# Antibody Fv mutations against a bacterial four helix bundle protein

Target sequence: MAHLKLDELVVYRRSEELADHCWNLVWAWDSFARETVGRQLIRAADSIGANIAEGFGRASTADNQRFVRIARGSLYEVRHFLRRADARGLVGEREKKRLREITCELPRLLNGYLRSLKCASVVAEQGP

Starting Fv, with heavy chain (HC) and light chain (LC) each numbered sequentially: VH: QVQLQQSGADLVRPGASVKLSCTASGFGYKLLDVHWVKQRPEQGLEWIGRIDAYFPEIKYAPKFQDKATLTADTSSNTAYLQLSSLTSEDTAVYYCGRANALDSWGQGTTLTVSS VL: DIVMTQSQKLMSTSVGDRVSITCKASQIVDKYLAWYQQKPGQSPKPLIYLTSTQHTGVPDRFTGSGSGTDFTLTINNVQSDDLADYFCLQQGNQPYTFGAGTKLELK

Backbone model:
Amino acid sequence: MAHLKLDELVVYRRSEELADHCWNLVWAWDSFARETVGRQLIRAADSIGANIAEGFGRASTADNQRFVRIARGSLYEVRHFLRRADARGLVGEREKKRLREITCELPRLLNGYLRSLKCASVVAEQGP
Amino acid sequence: QVQLQQSGADLVRPGASVKLSCTASGFGYKLLDVHWVKQRPEQGLEWIGRIDAYFPEIKYAPKFQDKATLTADTSSNTAYLQLSSLTSEDTAVYYCGRANALDSWGQGTTLTVSS
Amino acid sequence: DIVMTQSQKLMSTSVGDRVSITCKASQIVDKYLAWYQQKPGQSPKPLIYLTSTQHTGVPDRFTGSGSGTDFTLTINNVQSDDLADYFCLQQGNQPYTFGAGTKLELK
């Protein structure tokens, strides 16, 4: 069962935390890196939370699940751009550790949220 | 890893000009985004300006706009700070720093302006 | 220009203490505040950017906090190696401006 408020949803809060870490990482870069891989990373990172929020505002559970899967896709884009940034020497060891922790946890949270929506949808459709 | 190597100490007369350099090293690295900072004991640290050699853009602090000229040579991975019409007020240590966060600094160049 | 005020010019402390160095901006600079350490004869070393984000290689005992105009660098468990000058830098508006510095010495 989803929370009553968006900002109490753990997966949403963790997506915001990931996006903030990506922002702080990119902000520090030279302008070429910020305007190329940086733009792509920030866009992808912010898309995770944006899609969770969009799904949360939808009337049907099926629409919600669709947007959560789009958010999961954006998470894989973030992992791609972080991998490219790291290959280009743009990610220090401290940032790598911090980002690895969140990017490893967030897929599990997204999948758990999807499962909770499936369970809620089946119960609601069956009724009492 | 990026290392910034600055030109050596210089002693110059009032009225002259000087060109200080900052060269980045590291395989495959390009020095594209460089800040310059002036340090005097009584005045502390002062941001002179920034040069982006790629998109090209140069920004100066207003007090240095008529004193400093920032240039870069991307082929030699070197940024330059030229100071003109030197006075005793220009006696200082000058630093270069890279990227938006100033995450690497050169060792500094001591400039002495003496008559 | 934004004036950055470090009201404490000199602070004396002991090994193991917690020290807080403050920096106040004359205008809102949001989170665009950095901290640097400088030892005699050396170039500044970066510690913190964006108020609270530690640079790679900075010991965890250095933390930053604050927002808007009021900012703090906290050094936990002070070590003798922390004898240095500490400067804040605002990057919220150009020209970027530094505080005058706070010298940390051991008793």
């Amino acid at each position: 069962m989803a929370h009553l408020k968006l900002d109490e949803l753990v997966v949403y809060r963790r997506s915001e935390e990931l996006a903030d870490h990506c922002w702080n990482l990119v902000w520090a870069w030279d302008s070429f890196a910020r305007e190329t891989v940086g733009r792509q990373l920030i866009r992808a990172a912010d898309s995770i939370g944006a899609n969770i929020a969009e799904g949360f505002g939808r009337a049907s559970t099926a629409d919600n699940q669709r947007f959560v899967r789009i958010a999961r896709g954006s998470l894989y884009e973030v992992r791609h751009f972080l991998r490219r940034a790291d290959a280009r020497g743009l990610v220090g060891e401290r940032e790598k550790k911090r980002l690895r922790e969140i990017t490893c946890e967030l897929p599990r949270l997204l999948n758990g949220y999807l499962r909770s929506l499936k369970c809620a949808s089946v119960v609601a459709e069956q009724g009492p | 890893q990026v290392q910034l190597q600055q030109s050596g100490a210089d002693l110059v007369r009032p009225g002259a000009s000087v060109k200080l350099s900052c060269t980045a090293s590291g395989f495959g690295y390009k020095l594209l985004d460089v800040h310059w900072v002036k340090q005097r004991p009584e005045q502390g640290l002062e941001w002179i300006g920034r040069i982006d050699a790629y998109f090209p853009e140069i920004k100066y602090a207003p007090k240095f706009q008529d004193k400093a000229t920032l240039t870069a040579d991307t082929s030699s991975n070197t940024a330059y700070l030229q100071l003109s019409s030197l006075t005793s007020e220009d006696t200082a240590v000058y630093y270069c720093g890279r990227a938006n966060a100033l995450d690497s600094w050169g060792q500094g160049t001591t400039l002495t302006v003496s008559s | 220009d934004i004036v950055m005020t470090q009201s404490q010019k000199l602070m004396s402390t002991s090994v193991g203490d917690r020290v807080s160095i403050t920096c106040k901006a004359s205008q809102i600079v949001d989170k665009y505040l950095a901290w640097y350490q400088q030892k005699p004869g050396q170039s500044p070393k970066p510690l913190i950017y964006l108020t609270s984000t530690q640079h790679t290689g900075v010991p965890d005992r250095f933390t930053g906090s604050g927002s808007g105009t009021d900012f703090t660098l906290t050094i936990n468990n002070v070590q003798s190696d922390d004898l240095a000058d500490y400067f804040c830098l605002q990057q919220g508006n150009q020209p970027y401006t530094f505080g005058a510095g706070t010298k940390l010495e051991l008793k």

All structures and outcomes here are computed predictions, not measurements.

## HC L32S / LC Q54L

HC Leu32 rests against target Phe32, while LC Gln54 contacts and hydrogen-bonds to target Arg94. The target is predicted to associate more readily with this variant than with the starting design, so it becomes the incumbent.

HC Ser32 hydrogen-bonds to target Asp30, Ser31 and the Phe32 backbone. LC Leu54 stays against Arg94 without the hydrogen bond. A small hydroxyl probably suits the polar patch around Asp30 better than leucine, though either mutation could contribute.

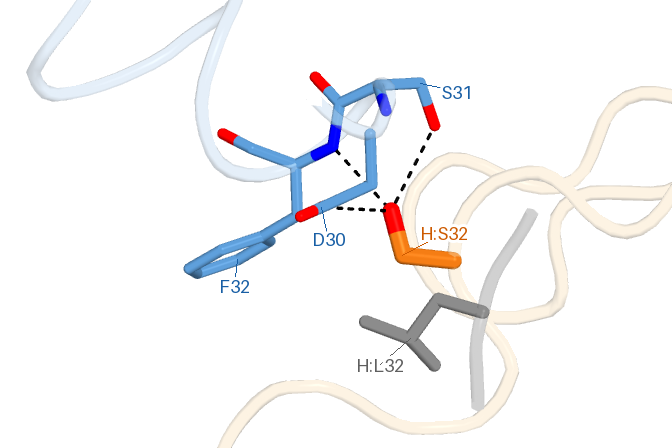
HC L32S beside target Asp30, Ser31 and Phe32, with the old side chain gray, the new one orange and target residues blue. In every panel, a dashed line is a polar contact in that particular model; the text goes by what most predictions agree on, which may be fewer bonds.

## HC S32R/D52Q / LC L50Y

HC Ser32 holds that polar network, HC Asp52 hydrogen-bonds to target Ser31, and LC Leu50 lies against target Asn24 and Trp27. The model expects binding to fall sharply.

No reliable bound structure emerges. Every replacement is larger, so crowding is plausible but unconfirmed.

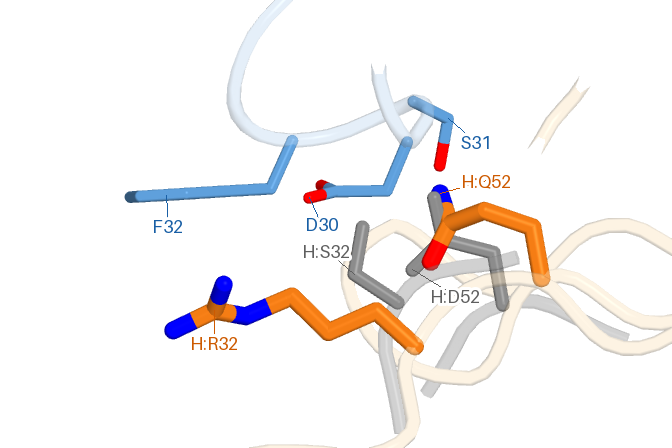
HC S32R/D52Q with target Asp30, Ser31 and Phe32.

## HC S32N / LC L50E

HC Ser32 bonds along target residues 30–32, and LC Leu50 touches target Asn24 and Trp27. Swapped into the incumbent, these mutations severely impair predicted binding.

The complex cannot be modelled with confidence. Asparagine may not reproduce serine's geometry, and glutamate may put an unpaired charge beside a tryptophan.

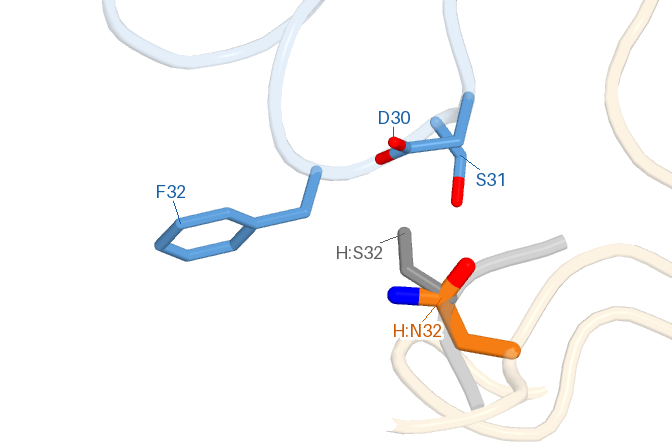
HC S32N with target Asp30, Ser31 and Phe32.

## HC N100I / LC T53I

HC Asn100 contacts target Trp27, Ala28 and Arg34 and hydrogen-bonds to the backbone of target residues 27–29. LC Thr53 only grazes target Asn24. In predicted binding, this variant falls far short of the incumbent.

HC Ile100 keeps only the Trp27 contact, and HC Ala101 loses its backbone bond to Ala28. LC Ile53 does settle against Asn24, but that probably cannot repay the lost hydrogen bonds.

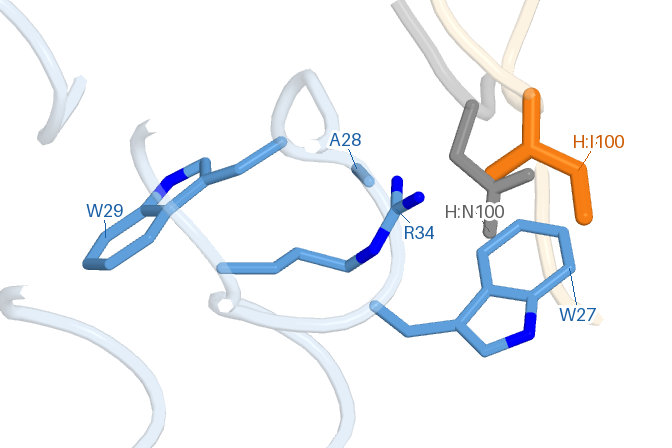
HC N100I with target Trp27, Ala28, Trp29 and Arg34.

## HC K30S / LC Y32F

HC Lys30 has no consistent target contact, and LC Tyr32 leans on target Trp27. The target is predicted to bind this variant more readily, making it the incumbent.

LC Phe32 reaches both target Trp23 and Trp27, LC Leu50 also gains Trp23, and HC Ala99 picks up target Trp29. HC Ser30 stays off the interface. Dropping the hydroxyl may help the ring nestle against the tryptophans, although that mutation is not isolated.

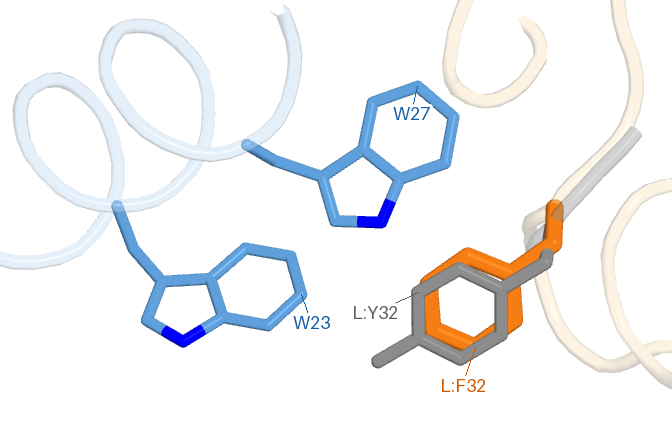
LC Y32F with target Trp23 and Trp27.

## HC R98N/A101P

HC Arg98 forms a salt bridge with target Asp30. HC Ala101 touches target Ala28, and their backbones hydrogen-bond. The model expects a steep drop in binding.

It finds no trustworthy pose. Asparagine cannot form the salt bridge, and proline has no backbone NH and constrains the loop, so either could be responsible.

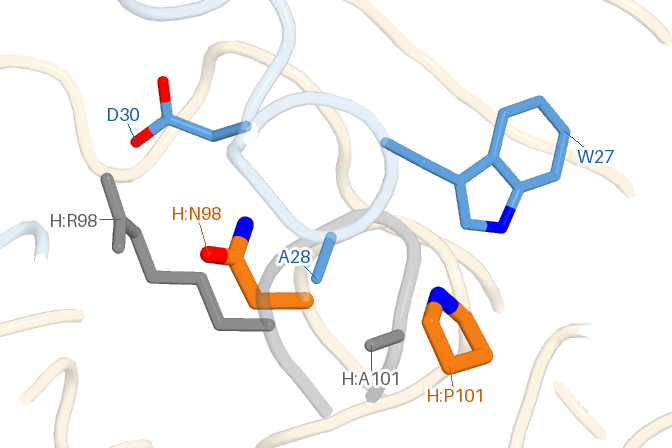
HC R98N/A101P with target Trp27, Ala28 and Asp30.

## HC F27M / LC L50Y

HC Phe27 brushes target Arg88, while LC Leu50 sits against target Trp23, Asn24 and Trp27. Together, these mutations badly weaken predicted binding.

HC Met27 still brushes Arg88, but LC Tyr50 keeps only Asn24, and LC Phe32 loses Trp23. The likelier culprit is tyrosine, whose rigid ring seems unable to fit where leucine does.

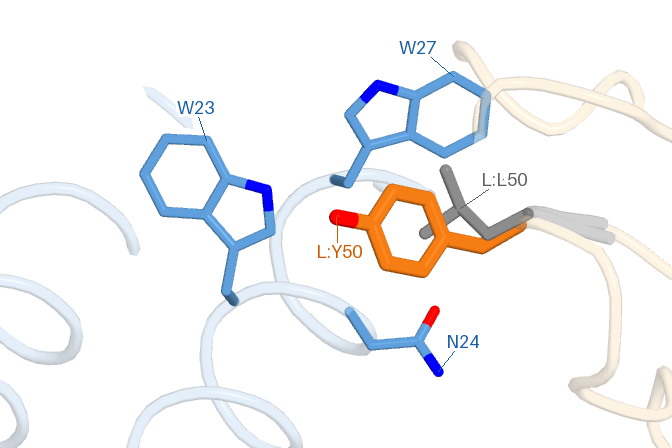
LC L50Y with target Trp23, Asn24 and Trp27.

## HC S32K/N100D

HC Ser32 and Asn100 hydrogen-bond along target residues 27–32. This variant's predicted binding trails the incumbent's by a wide margin.

No dependable pose is found. Lysine may be too long for serine's spot despite the nearby Asp30. Aspartate keeps asparagine's shape but lacks the amide NH₂ that can donate to a backbone carbonyl.

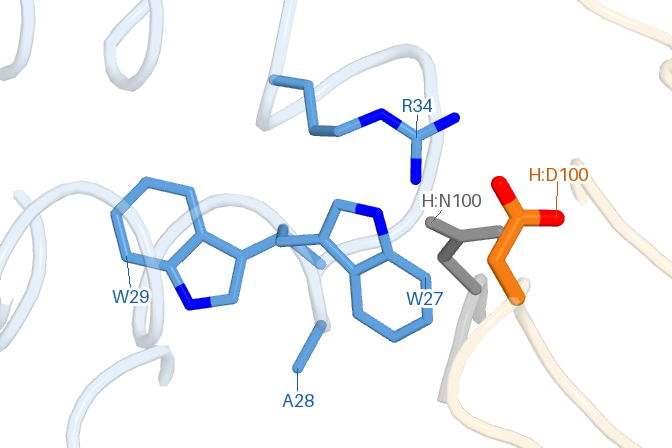
HC N100D with target Trp27, Ala28, Trp29 and Arg34.

## HC D52E / LC L50T

HC Asp52 hydrogen-bonds to target Ser31, and LC Leu50 spans target Trp23, Asn24 and Trp27. The target is predicted to associate far less readily with this variant.

HC Glu52 preserves the Ser31 bond, whereas LC Thr50 touches only Trp27, and LC Phe32 loses Trp23. Threonine is probably too short and polar to cover this patch.

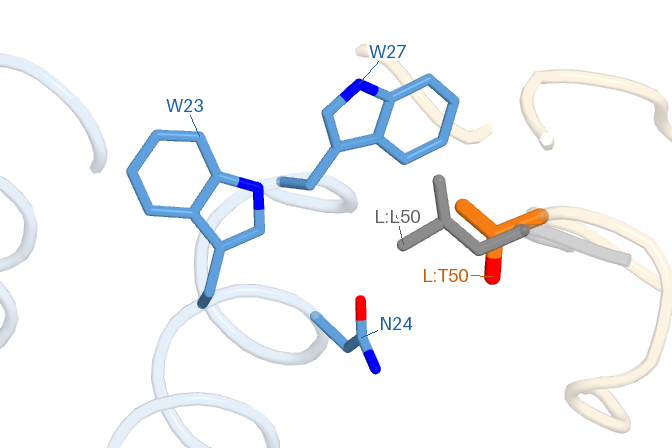
LC L50T with target Trp23, Asn24 and Trp27.

## HC A99G/A101V

HC Ala99 touches target Trp29 and Asp30, and HC Ala101 meets target Ala28 through packing and a backbone bond. The model expects binding to fall.

HC Gly99 only skims the target. HC Val101 adds a Trp27 contact, but both it and HC Asn100 lose their backbone bonds to Ala28. Extra flexibility or branched bulk may shift the loop out of register.

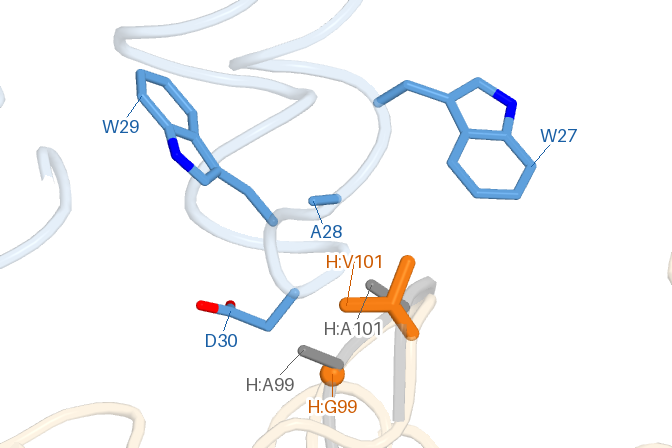
HC A99G/A101V with target Trp27, Ala28, Trp29 and Asp30.

## HC F55K/L102I / LC Y96L

HC Phe55 lies against target Phe32 and Glu35. HC Leu102 and LC Tyr96 make no lasting target contact. These mutations boost predicted binding, and the variant becomes the incumbent.

HC Lys55 merely grazes target Ser31, and the other two stay out of contact. HC Ser32 gains a backbone bond to Ser31 and LC Tyr49 regains target Asn24, but LC Phe32 loses Trp23. The contacts do not clearly explain the improvement.

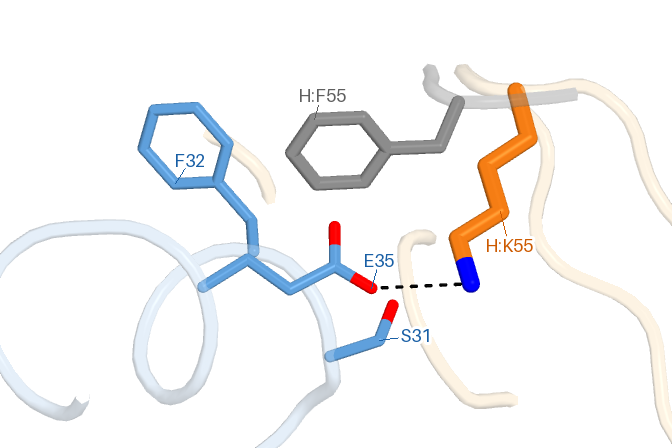
HC F55K with target Ser31, Phe32 and Glu35.

## HC S32M/A99Q / LC T56Y

HC Ser32 bonds along target residues 30–32, and HC Ala99 lightly touches target residues 28–30. LC Thr56 contacts target Gly92 and hydrogen-bonds to Glu95 and the backbone of Glu93 and Arg94. This variant underperforms the incumbent in predicted binding.

HC Met32 loses steady contact, HC Gln99 meets Trp29, and LC Tyr56 lies on Gly92 and Glu93 without threonine's bonds. HC Asp33 also loses its salt bridge to target Arg34. New contacts from HC Tyr29 apparently cannot offset these polar losses.

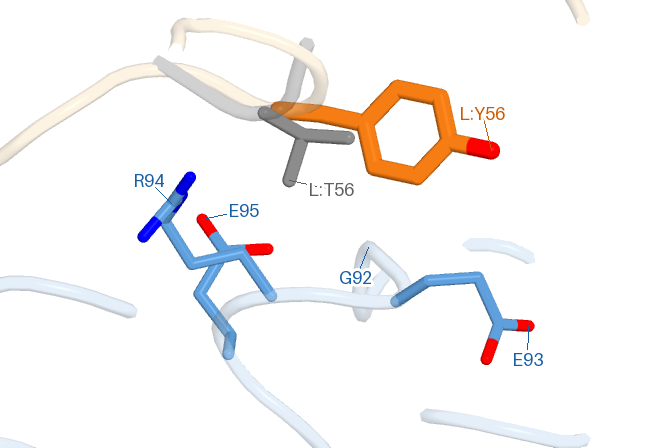
LC T56Y with target Gly92, Glu93, Arg94 and Glu95.

## HC A101G / LC L50Q

HC Ala101 touches and backbone-bonds to target Ala28, while LC Leu50 covers target Trp23, Asn24 and Trp27. The target is predicted to bind this variant much less readily.

HC Gly101 keeps the bond but loses the packing, and LC Gln50 retains only Trp27. Both mutations remove nonpolar contact, which likely explains the drop.

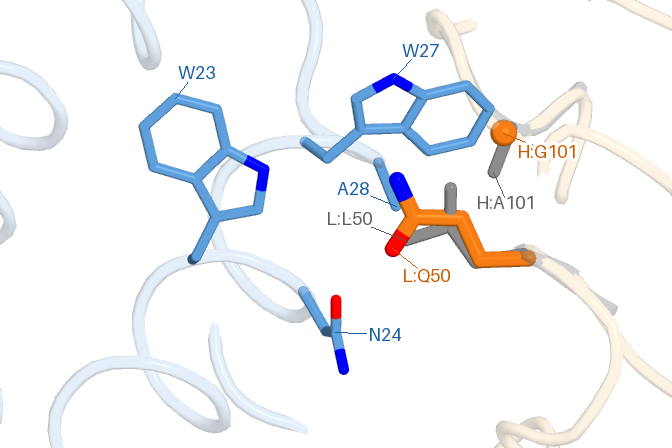
LC L50Q and HC A101G with target Trp23, Asn24, Trp27 and Ala28.

## LC L50R/T56I

LC Leu50 covers the target's Trp23, Asn24 and Trp27, and LC Thr56 hydrogen-bonds along target residues 93–95. The model expects binding to fall heavily.

LC Arg50 hydrogen-bonds to Asn24 and touches Trp27 but gives up Trp23. LC Ile56, lacking a hydroxyl, keeps only target Gly92. The new bond seems poor compensation for these losses.

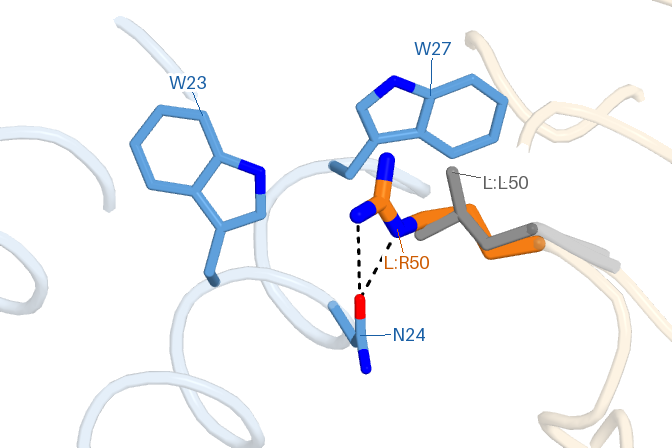
LC L50R with target Trp23, Asn24 and Trp27.

## The overall best design

The final incumbent carries HC K30S/L32S/F55K/L102I and LC Y32F/Q54L/Y96L. It has a confidently modelled interface and is predicted to bind far better than the starting design.

Final sequence: VH: QVQLQQSGADLVRPGASVKLSCTASGFGYSLSDVHWVKQRPEQGLEWIGRIDAYKPEIKYAPKFQDKATLTADTSSNTAYLQLSSLTSEDTAVYYCGRANAIDSWGQGTTLTVSS VL: DIVMTQSQKLMSTSVGDRVSITCKASQIVDKFLAWYQQKPGQSPKPLIYLTSTLHTGVPDRFTGSGSGTDFTLTINNVQSDDLADYFCLQQGNQPLTFGAGTKLELK

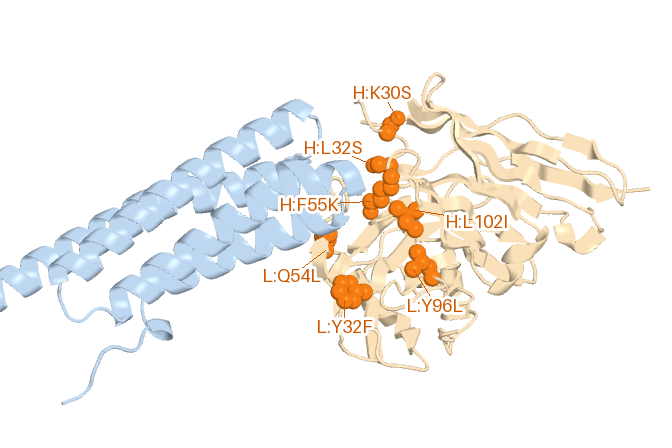
The whole final complex, with the target pale blue, the binder pale orange and side chains that differ from the start as orange spheres.

## What this target wants from a binder

Every variant combines mutations, so these preferences are inferred.

At target Trp23, Asn24 and Trp27, the predictions favor well-fitted nonpolar side chains: LC Leu50, flanked by LC Phe32 and Tyr49. Every variant with tyrosine, glutamate, threonine, glutamine or arginine at LC 50 fares far worse.

Along target residues 27–34, they favor compact side chains and precise hydrogen bonds: HC Ser32, Asn100 and Ala101, with HC Asp52 meeting Ser31. HC Arg98 and Asp33 supply opposite charges to target Asp30 and Arg34. Larger residues at HC 32 and replacements across HC 98–101 appear only in variants with weaker predicted binding.

At target residues 92–95, they favor the small hydroxyl of LC Thr56 over tyrosine or isoleucine, with LC Leu54 and Asp60 meeting Arg94.

Overall, the predictions favor avoiding charge or polarity at LC 50, and avoiding hydrophobic bulk where it displaces hydrogen bonds to the target's backbone.